# Fitting a helical minibinder to a RelE/StbE family toxin

The site on this bacterial RelE/StbE family toxin posed a mixed chemical problem: nonpolar side chains on its strands lay beside an aspartate-rich loop, so a binder had to cover greasy surface while accommodating nearby charge.

Target sequence: MPQIVFTATALRDLERLREFLRSKNPPAAQRAASAIINTIRKLESYPDIGRPIDDNDFSFRELLIDFGDTGYLAMYQYDGGERLTVLCIRHQKEAGY

Starting 83-residue binder: MKMSFTEFFRRLLRIANRLARAIKDAVVNGTDPEPTRREAMREMEALVREAFGEDADPDEYLEVFEIQPRVMARKLLERHRRQ

A model of the two together, with the target as the first chain:
Amino acid sequence: MPQIVFTATALRDLERLREFLRSKNPPAAQRAASAIINTIRKLESYPDIGRPIDDNDFSFRELLIDFGDTGYLAMYQYDGGERLTVLCIRHQKEAGY
Amino acid sequence: MKMSFTEFFRRLLRIANRLARAIKDAVVNGTDPEPTRREAMREMEALVREAFGEDADPDEYLEVFEIQPRVMARKLLERHRRQ
């Protein structure tokens, strides 16, 4: 099982997303944070479930994270090694979904 | 006009991949990767501003841009060594 590592960018993204929800719907912020983390932790067992971002390099993937009517995604890198790196986390609407 | 985040990230990774190949070539062929690194940095900064506006801070993606090319280059060198 790969070890999941978050970049500084991904950690900032988590905090921005959490704070955005707390300003609009505080109870949902706790549930959204849990949904994001729990879905990302599935990558420990299933590191290739994200879909490739680039046709030429399948080590970069995006993982869709469902949460109510607001969806998220995590961009990550995994090349079969001991480490899986979460690079950033965004709303799906920012990604064009 | 802004682009989607997925398109932005794909373009960012293509810049990083070009730098990774230059780093690999530096090890294999003794070339100097620094001109490519400087150009890639300028391209990354321009891409961030194109995607998020002139006030955007390119340093938000610096970790991805500085770390991932070195990781990618190491993998390319491992493949080259196995040939």
């Amino acid at each position: 099982m790969p070890q999941i590592v978050f970049t500084a960018t991904a950690l900032r993204d988590l905090e921005r997303l959490r704070e955005f929800l707390r300003s609009k719907n505080p109870p949902a912020a706790q549930r959204a944070a849990s949904a994001i983390i729990n879905t990302i932790r599935k990558l420990e067992s299933y590191p290739d479930i994200g879909r490739p971002i680039d046709d030429n390099d399948f080590s970069f993937r995006e993982l869709l994270i469902d949460f109510g009517d607001t969806g998220y995604l995590a961009m990550y890198q995994y090349d079969g090694g001991e480490r899986l790196t979460v690079l950033c986390i965004r709303h799906q609407k920012e990604a064009g979904y | 006009m802004k682009m989607s985040f997925t398109e932005f990230f794909r373009r960012l990774l293509r810049i990083a991949n070009r730098l990774a190949r230059a780093i690999k070539d530096a090890v294999v062929n003794g070339t100097d990767p620094e001109p490519t690194r400087r150009e890639a940095m300028r391209e990354m900064e321009a891409l961030v501003r194109e995607a998020f506006g002139e006030d955007a801070d390119p340093d938000e993606y610096l970790e991805v841009f500085e770390i991932q090319p070195r990781v990618m280059a190491r993998k390319l060198l491992e493949r080259h060594r196995r040939q």

All structures were predictions, and effects on binding were inferred from their computed interfaces, not measured. Each round applied binder substitutions to the template, the best design up to that point.

## Round 1: M72K

Met72, in the binder's third helix, rested against target Phe60. M72K was computed to be unfavorable. The variant had no reliable placement on the target, perhaps because a charged tip suited the aromatic surface poorly.

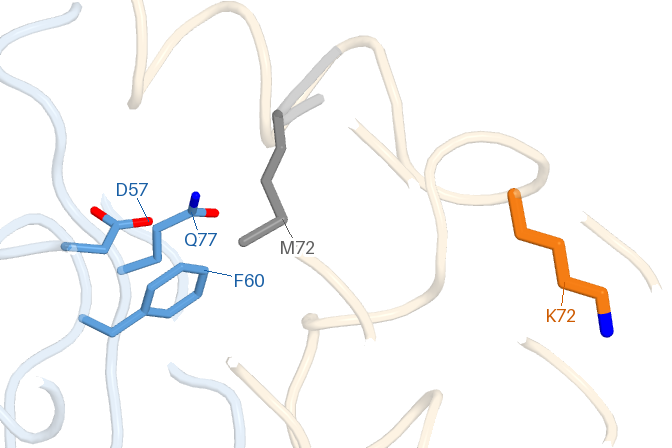
M72K laid onto the template's pose near target Asp57, Phe60 and Gln77, with the old side chain gray, the new one orange and target residues blue. Only one of the repeated predictions is pictured each time, with dashes for its possible hydrogen bonds; some don't hold up in repeat predictions, and the text doesn't count them.

## Round 2: M72I

M72I put a branched, nonpolar side chain at the same Phe60 contact. It was inferior by the score, again without a trustworthy pose. Hydrophobicity alone seemed insufficient; methionine's reach and flexibility probably mattered too.

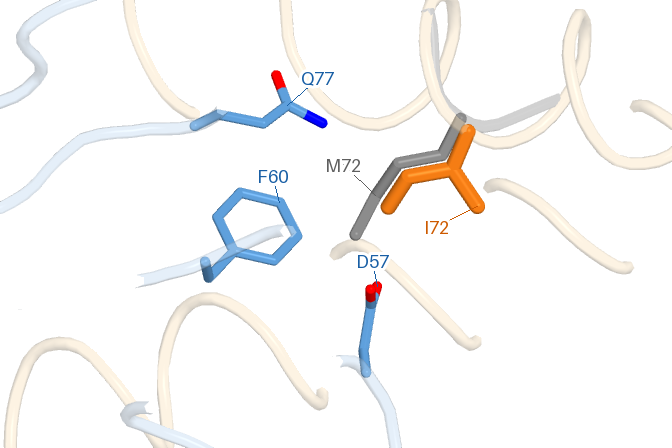
M72I overlaid on the template's pose, with target Asp57, Phe60 and Gln77.

## Round 3: N17E

Asn17, in the binder's first helix, had no consistent target contact. With N17E, the design was expected to be a stronger binder and became the template. Glu17 hydrogen-bonded to target Asn56 and lay against target Phe58, which binder Met72, Lys75 and Leu76 now also touched. Binder Phe5 lost a backbone hydrogen bond, but the longer side chain apparently helped enclose the target's loop.

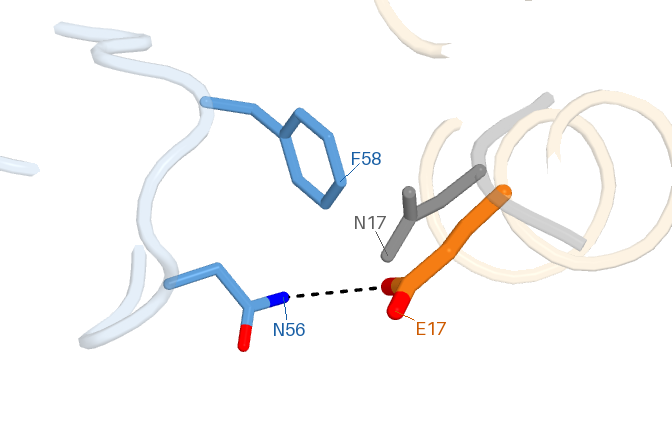
N17E with target Asn56 and Phe58.

## Round 4: K2R+Q68M

Binder Lys2, in the N-terminal loop, lacked a steady partner, while Gln68 in helix 3 lay on target Phe60. K2R+Q68M was far superior by the score and was carried forward. Arg2 reached target Tyr97, and Met68 kept the Phe60 contact. Binder Phe52 and Tyr61 gained contacts, while Glu63 lost its hold on target Ala8 and Thr9. Methionine plausibly suited the ring better than a polar amide, although this round alone could not apportion credit.

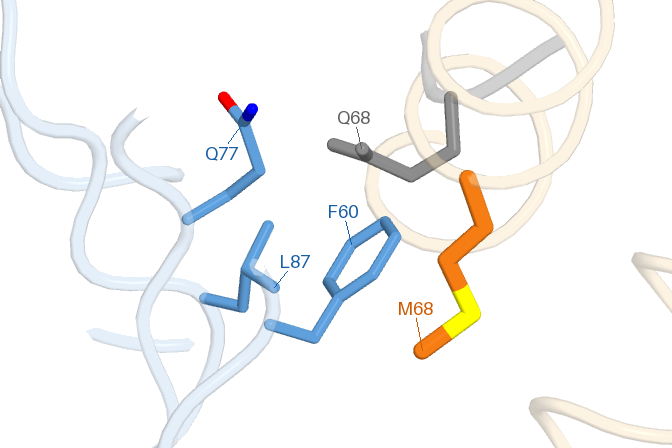
Q68M with target Phe60, Gln77 and Leu87.

## Round 5: R49Y

Arg49, in the binder's second helix, made no lasting target contact. R49Y was computed to be neutral and was not kept. Tyrosine found no partner either, consistent with a position outside the interface.

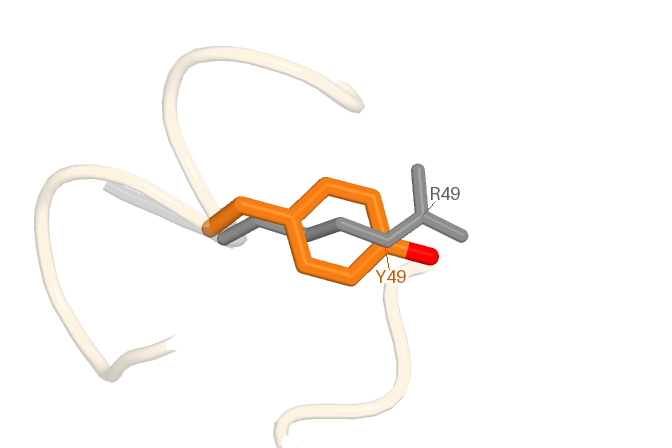
R49Y, with no target residue close enough to draw.

## Round 6: R2K

R2K reversed the substitution that had placed binder Arg2 against target Tyr97. The design was about as likely to bind, by the model, and the template retained arginine. Lys2 lost the contact at no evident cost, which pointed to Q68M as the source of the gain in round 4.

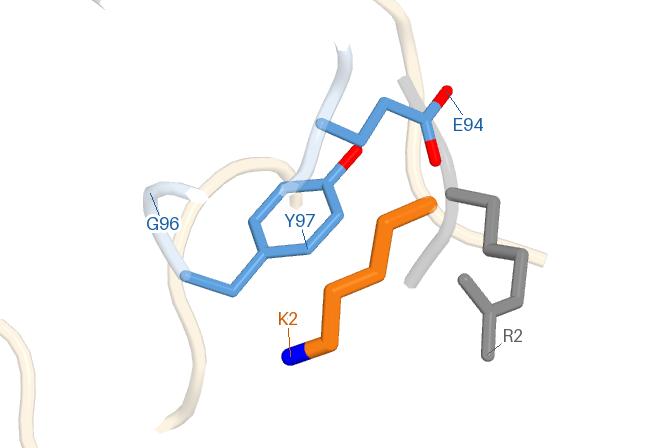
R2K with target Glu94, Gly96 and Tyr97.

## Round 7: F52L+R79I

Binder Phe52, in helix 2, touched target Arg90 and Ala95; Arg79, in helix 3, hydrogen-bonded to the backbone of target Asn56 and Asp57. F52L+R79I left predicted binding essentially unchanged and was set aside. Neither new residue held a target contact, suggesting that both original interactions were dispensable in this template.

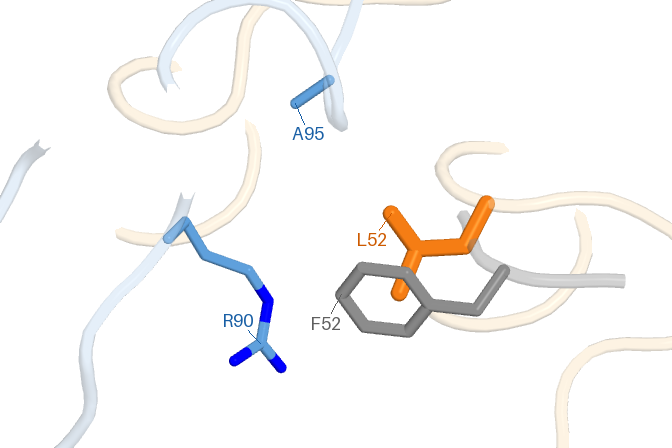
F52L with target Arg90 and Ala95.

## Round 8: E17Q

E17Q removed the charge from the binder residue that met target Asn56 and Phe58. The result was equivalent by the score, and Glu17 stayed. Glutamine reproduced both contacts, so length and hydrogen bonding probably counted for more than charge.

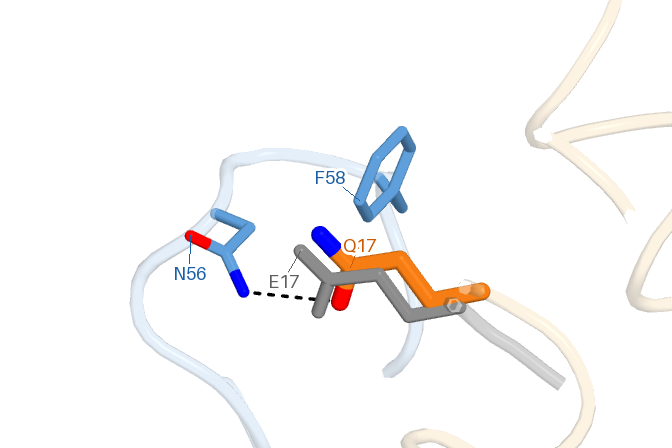
E17Q with target Asn56 and Phe58.

## Round 9: S4D

Ser4, just before the binder's first helix, only grazed target Ala95. S4D was expected to bind about equally well and was not adopted. Asp4 had no steady partner, and binder Arg10 and Phe52 each shed a contact, all apparently minor losses.

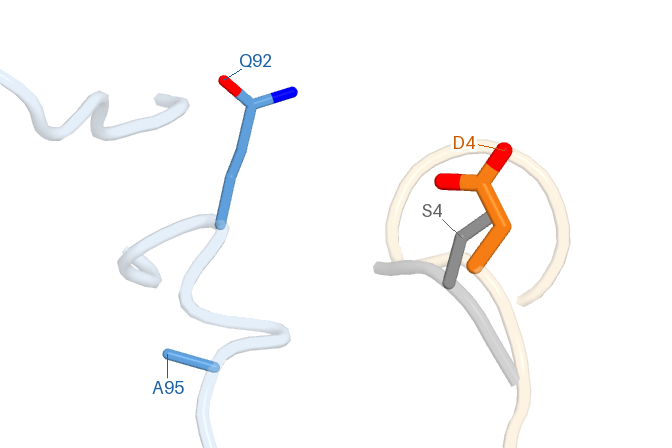
S4D with target Gln92 and Ala95.

## Round 10: M44K

Met44, in binder helix 2, had no regular contact with the target. M44K made the design more likely to bind, by the model, and it became the template. Lys44 stayed clear of the target too. Elsewhere, binder Arg14 gained a salt bridge to target Asp55 and Glu63 regained target Ala8 and Thr9, while binder Phe9 and Phe52 lost some packing. Any effect was presumably indirect; the contacts did not establish its cause.

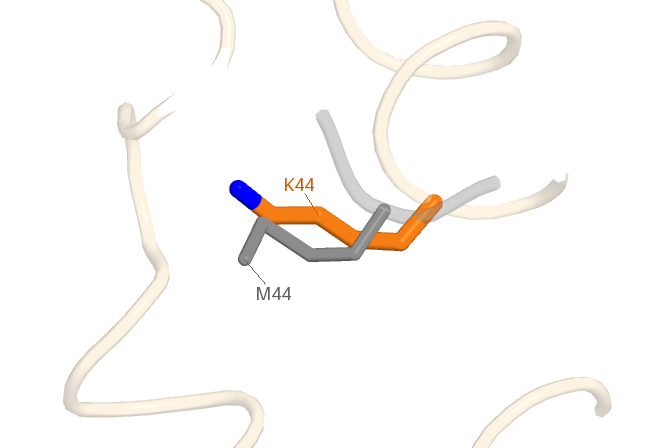
M44K, with no target residue within drawing range.

## Round 11: F5L

Phe5, in binder helix 1, nestled among target Met75, Cys88, Arg90 and Ala95. A weaker binder was expected from F5L, so phenylalanine remained. Leu5 kept Arg90 and Ala95 and picked up target Leu73, but missed Met75 and Cys88. The smaller side chain probably filled this site less well than a broad ring.

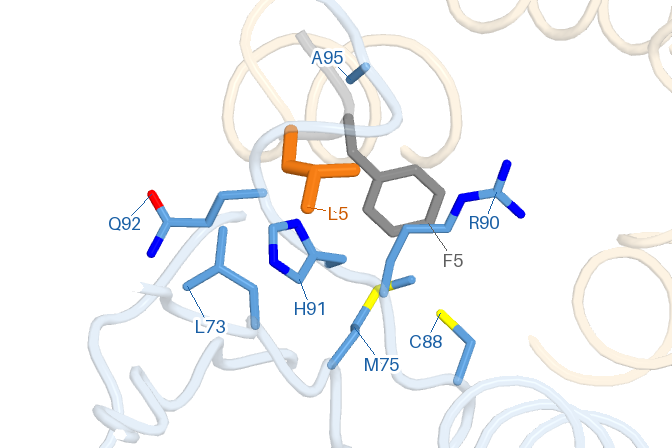
F5L with target Leu73, Met75, Cys88, Arg90 and Ala95.

## Round 12: R10M

Binder Arg10, in helix 1, leaned on target Ile53 near the like charge of target Arg51. R10M was computed to make little difference, and the template stood. Met10 merely brushed Ile53, and binder Arg14 lost its salt bridge. Relief of repulsion may have offset those losses, or none of these interactions mattered much.

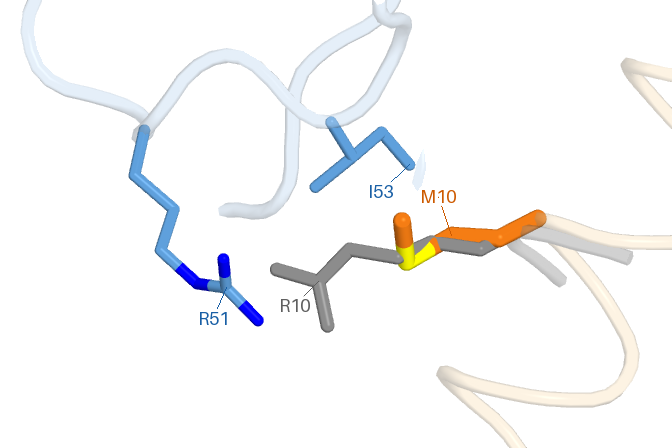
R10M with target Arg51 and Ile53.

## Round 13: R79Q

R79Q revisited the binder arginine that hydrogen-bonded to the backbone of target Asn56 and Asp57. The variant was level with the template by the score and did not replace it. Gln79 made no steady contact, but binder Lys75 formed a hydrogen bond and salt bridge with Asp57, possibly compensating.

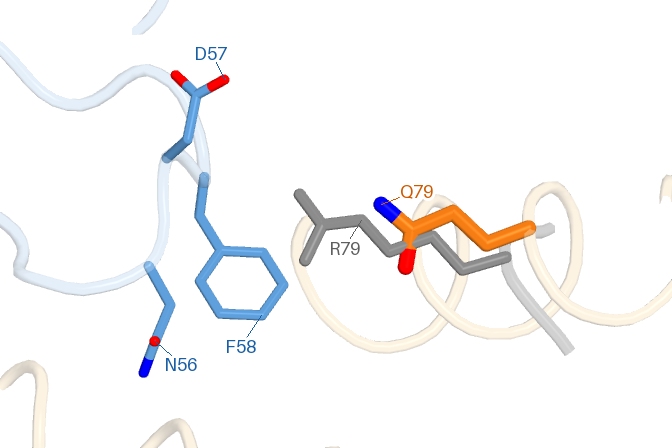
R79Q with target Asn56, Asp57 and Phe58.

## Round 14: M72D

Binder Met72 by now touched both Phe58 and Phe60 of the target. M72D was computed to be highly unfavorable and was discarded. No dependable pose emerged. A short carboxylate would cover the rings poorly and be costly to bury near an acidic loop. Like lysine and isoleucine, it lacked methionine's combination of length and nonpolar character.

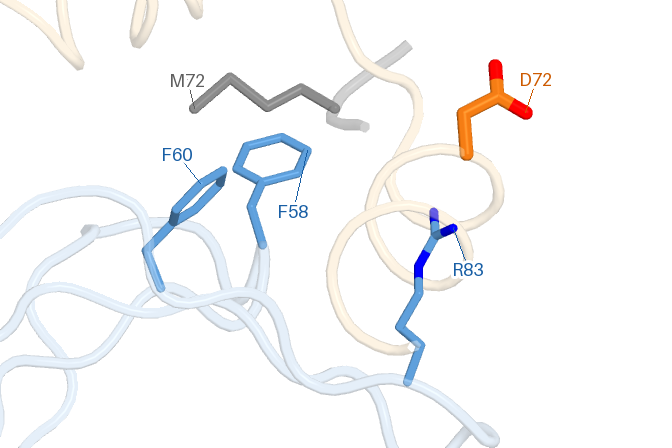
M72D superimposed on the template's pose, with target Phe58, Phe60 and Arg83.

## Round 15: R14P

Arg14, within binder helix 1, formed a salt bridge with target Asp55. After R14P the design was less likely to bind, by the model, and arginine was retained. Pro14 had no target partner, and packing shifted around binder Phe9 and Tyr61. Since the salt bridge had vanished harmlessly in round 12, proline's disruption of the helix was the likelier cause.

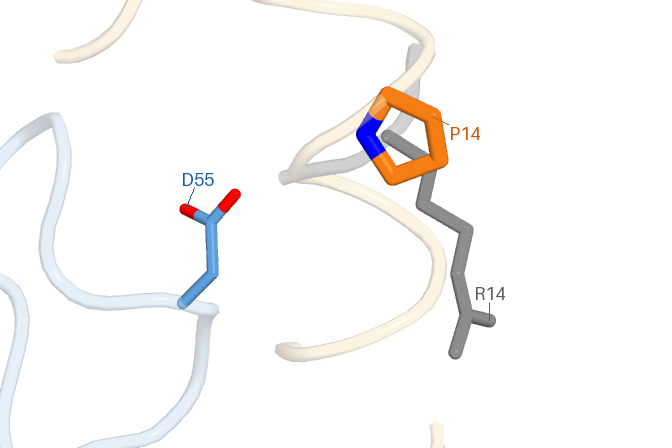
R14P with target Asp55.

## Round 16: R10Y

R10Y placed an aromatic ring where binder Arg10 had sat against target Ile53 and near Arg51. Predicted binding was much the same, leaving the template unchanged. Tyr10 packed against and hydrogen-bonded to target Asp55, while binder Arg14 lost that partner and Leu13 lost target Asp54. The variant seemed to trade comparable contacts at a tolerant position.

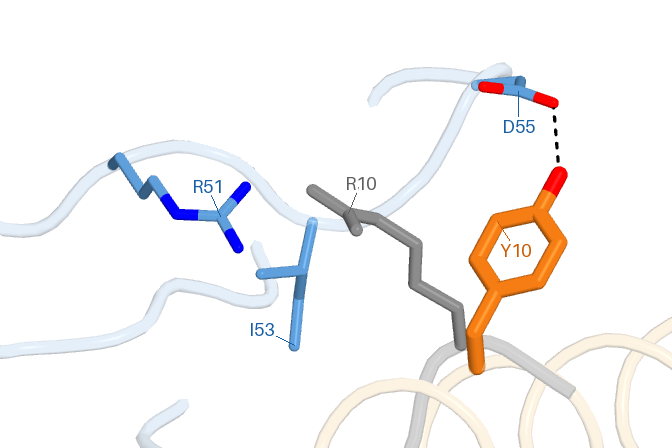
R10Y with target Arg51, Ile53 and Asp55.

## Round 17: F52Q+M68F

Binder Phe52 now lay on target Gly96 and Tyr97, and Met68 on target Phe60. F52Q+M68F was expected to be a much weaker binder and was dropped. Gln52 touched and hydrogen-bonded to Tyr97, Phe68 contacted target Phe60 and Leu87, and binder Tyr61 lost its packing on target Thr9 and Cys88. A rigid ring at 68 may have crowded the interface, but the polar residue at 52 could also have been responsible.

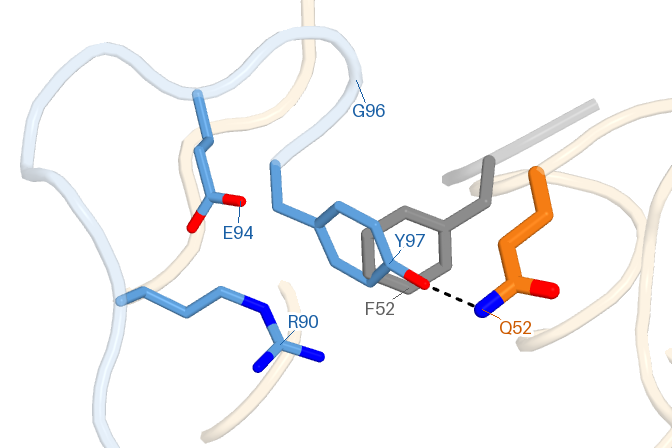
F52Q with target Arg90, Glu94, Gly96 and Tyr97.

## The resulting design

The best design came from round 10 and carried K2R+N17E+M44K+Q68M. It had a confidently predicted interface and was far superior to the start by the score.

Final sequence: MRMSFTEFFRRLLRIAERLARAIKDAVVNGTDPEPTRREAMREKEALVREAFGEDADPDEYLEVFEIMPRVMARKLLERHRRQ

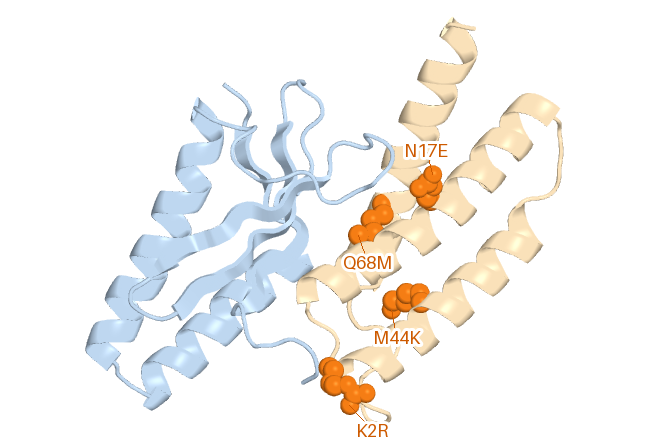
The final complex, with the target pale blue, the binder pale orange and side chains that differ from the start as orange spheres.

## What the target wanted

The predictions favored long, flexible, nonpolar side chains over the target's aromatic patch: binder Met68 on Phe60, and Met72 on Phe58 and Phe60. They also favored an aromatic ring at binder position 5, against target Met75, Cys88, Arg90 and Ala95, and glutamate or glutamine at 17 to reach target Asn56 and Phe58. Lysine was preferred to methionine at 44, for unclear reasons. Binder Phe9, Leu13, Tyr61, Glu63 and Val64 completed much of the modelled interface but were never varied.

Binder positions 2, 4, 10, 49 and 79 tolerated the replacements tried, and individual polar contacts at the rim appeared exchangeable. The predictions argued against charge or isoleucine's branching at 72, shrinking 5 to leucine, proline within helix 1, and the pairing of glutamine at 52 with phenylalanine at 68.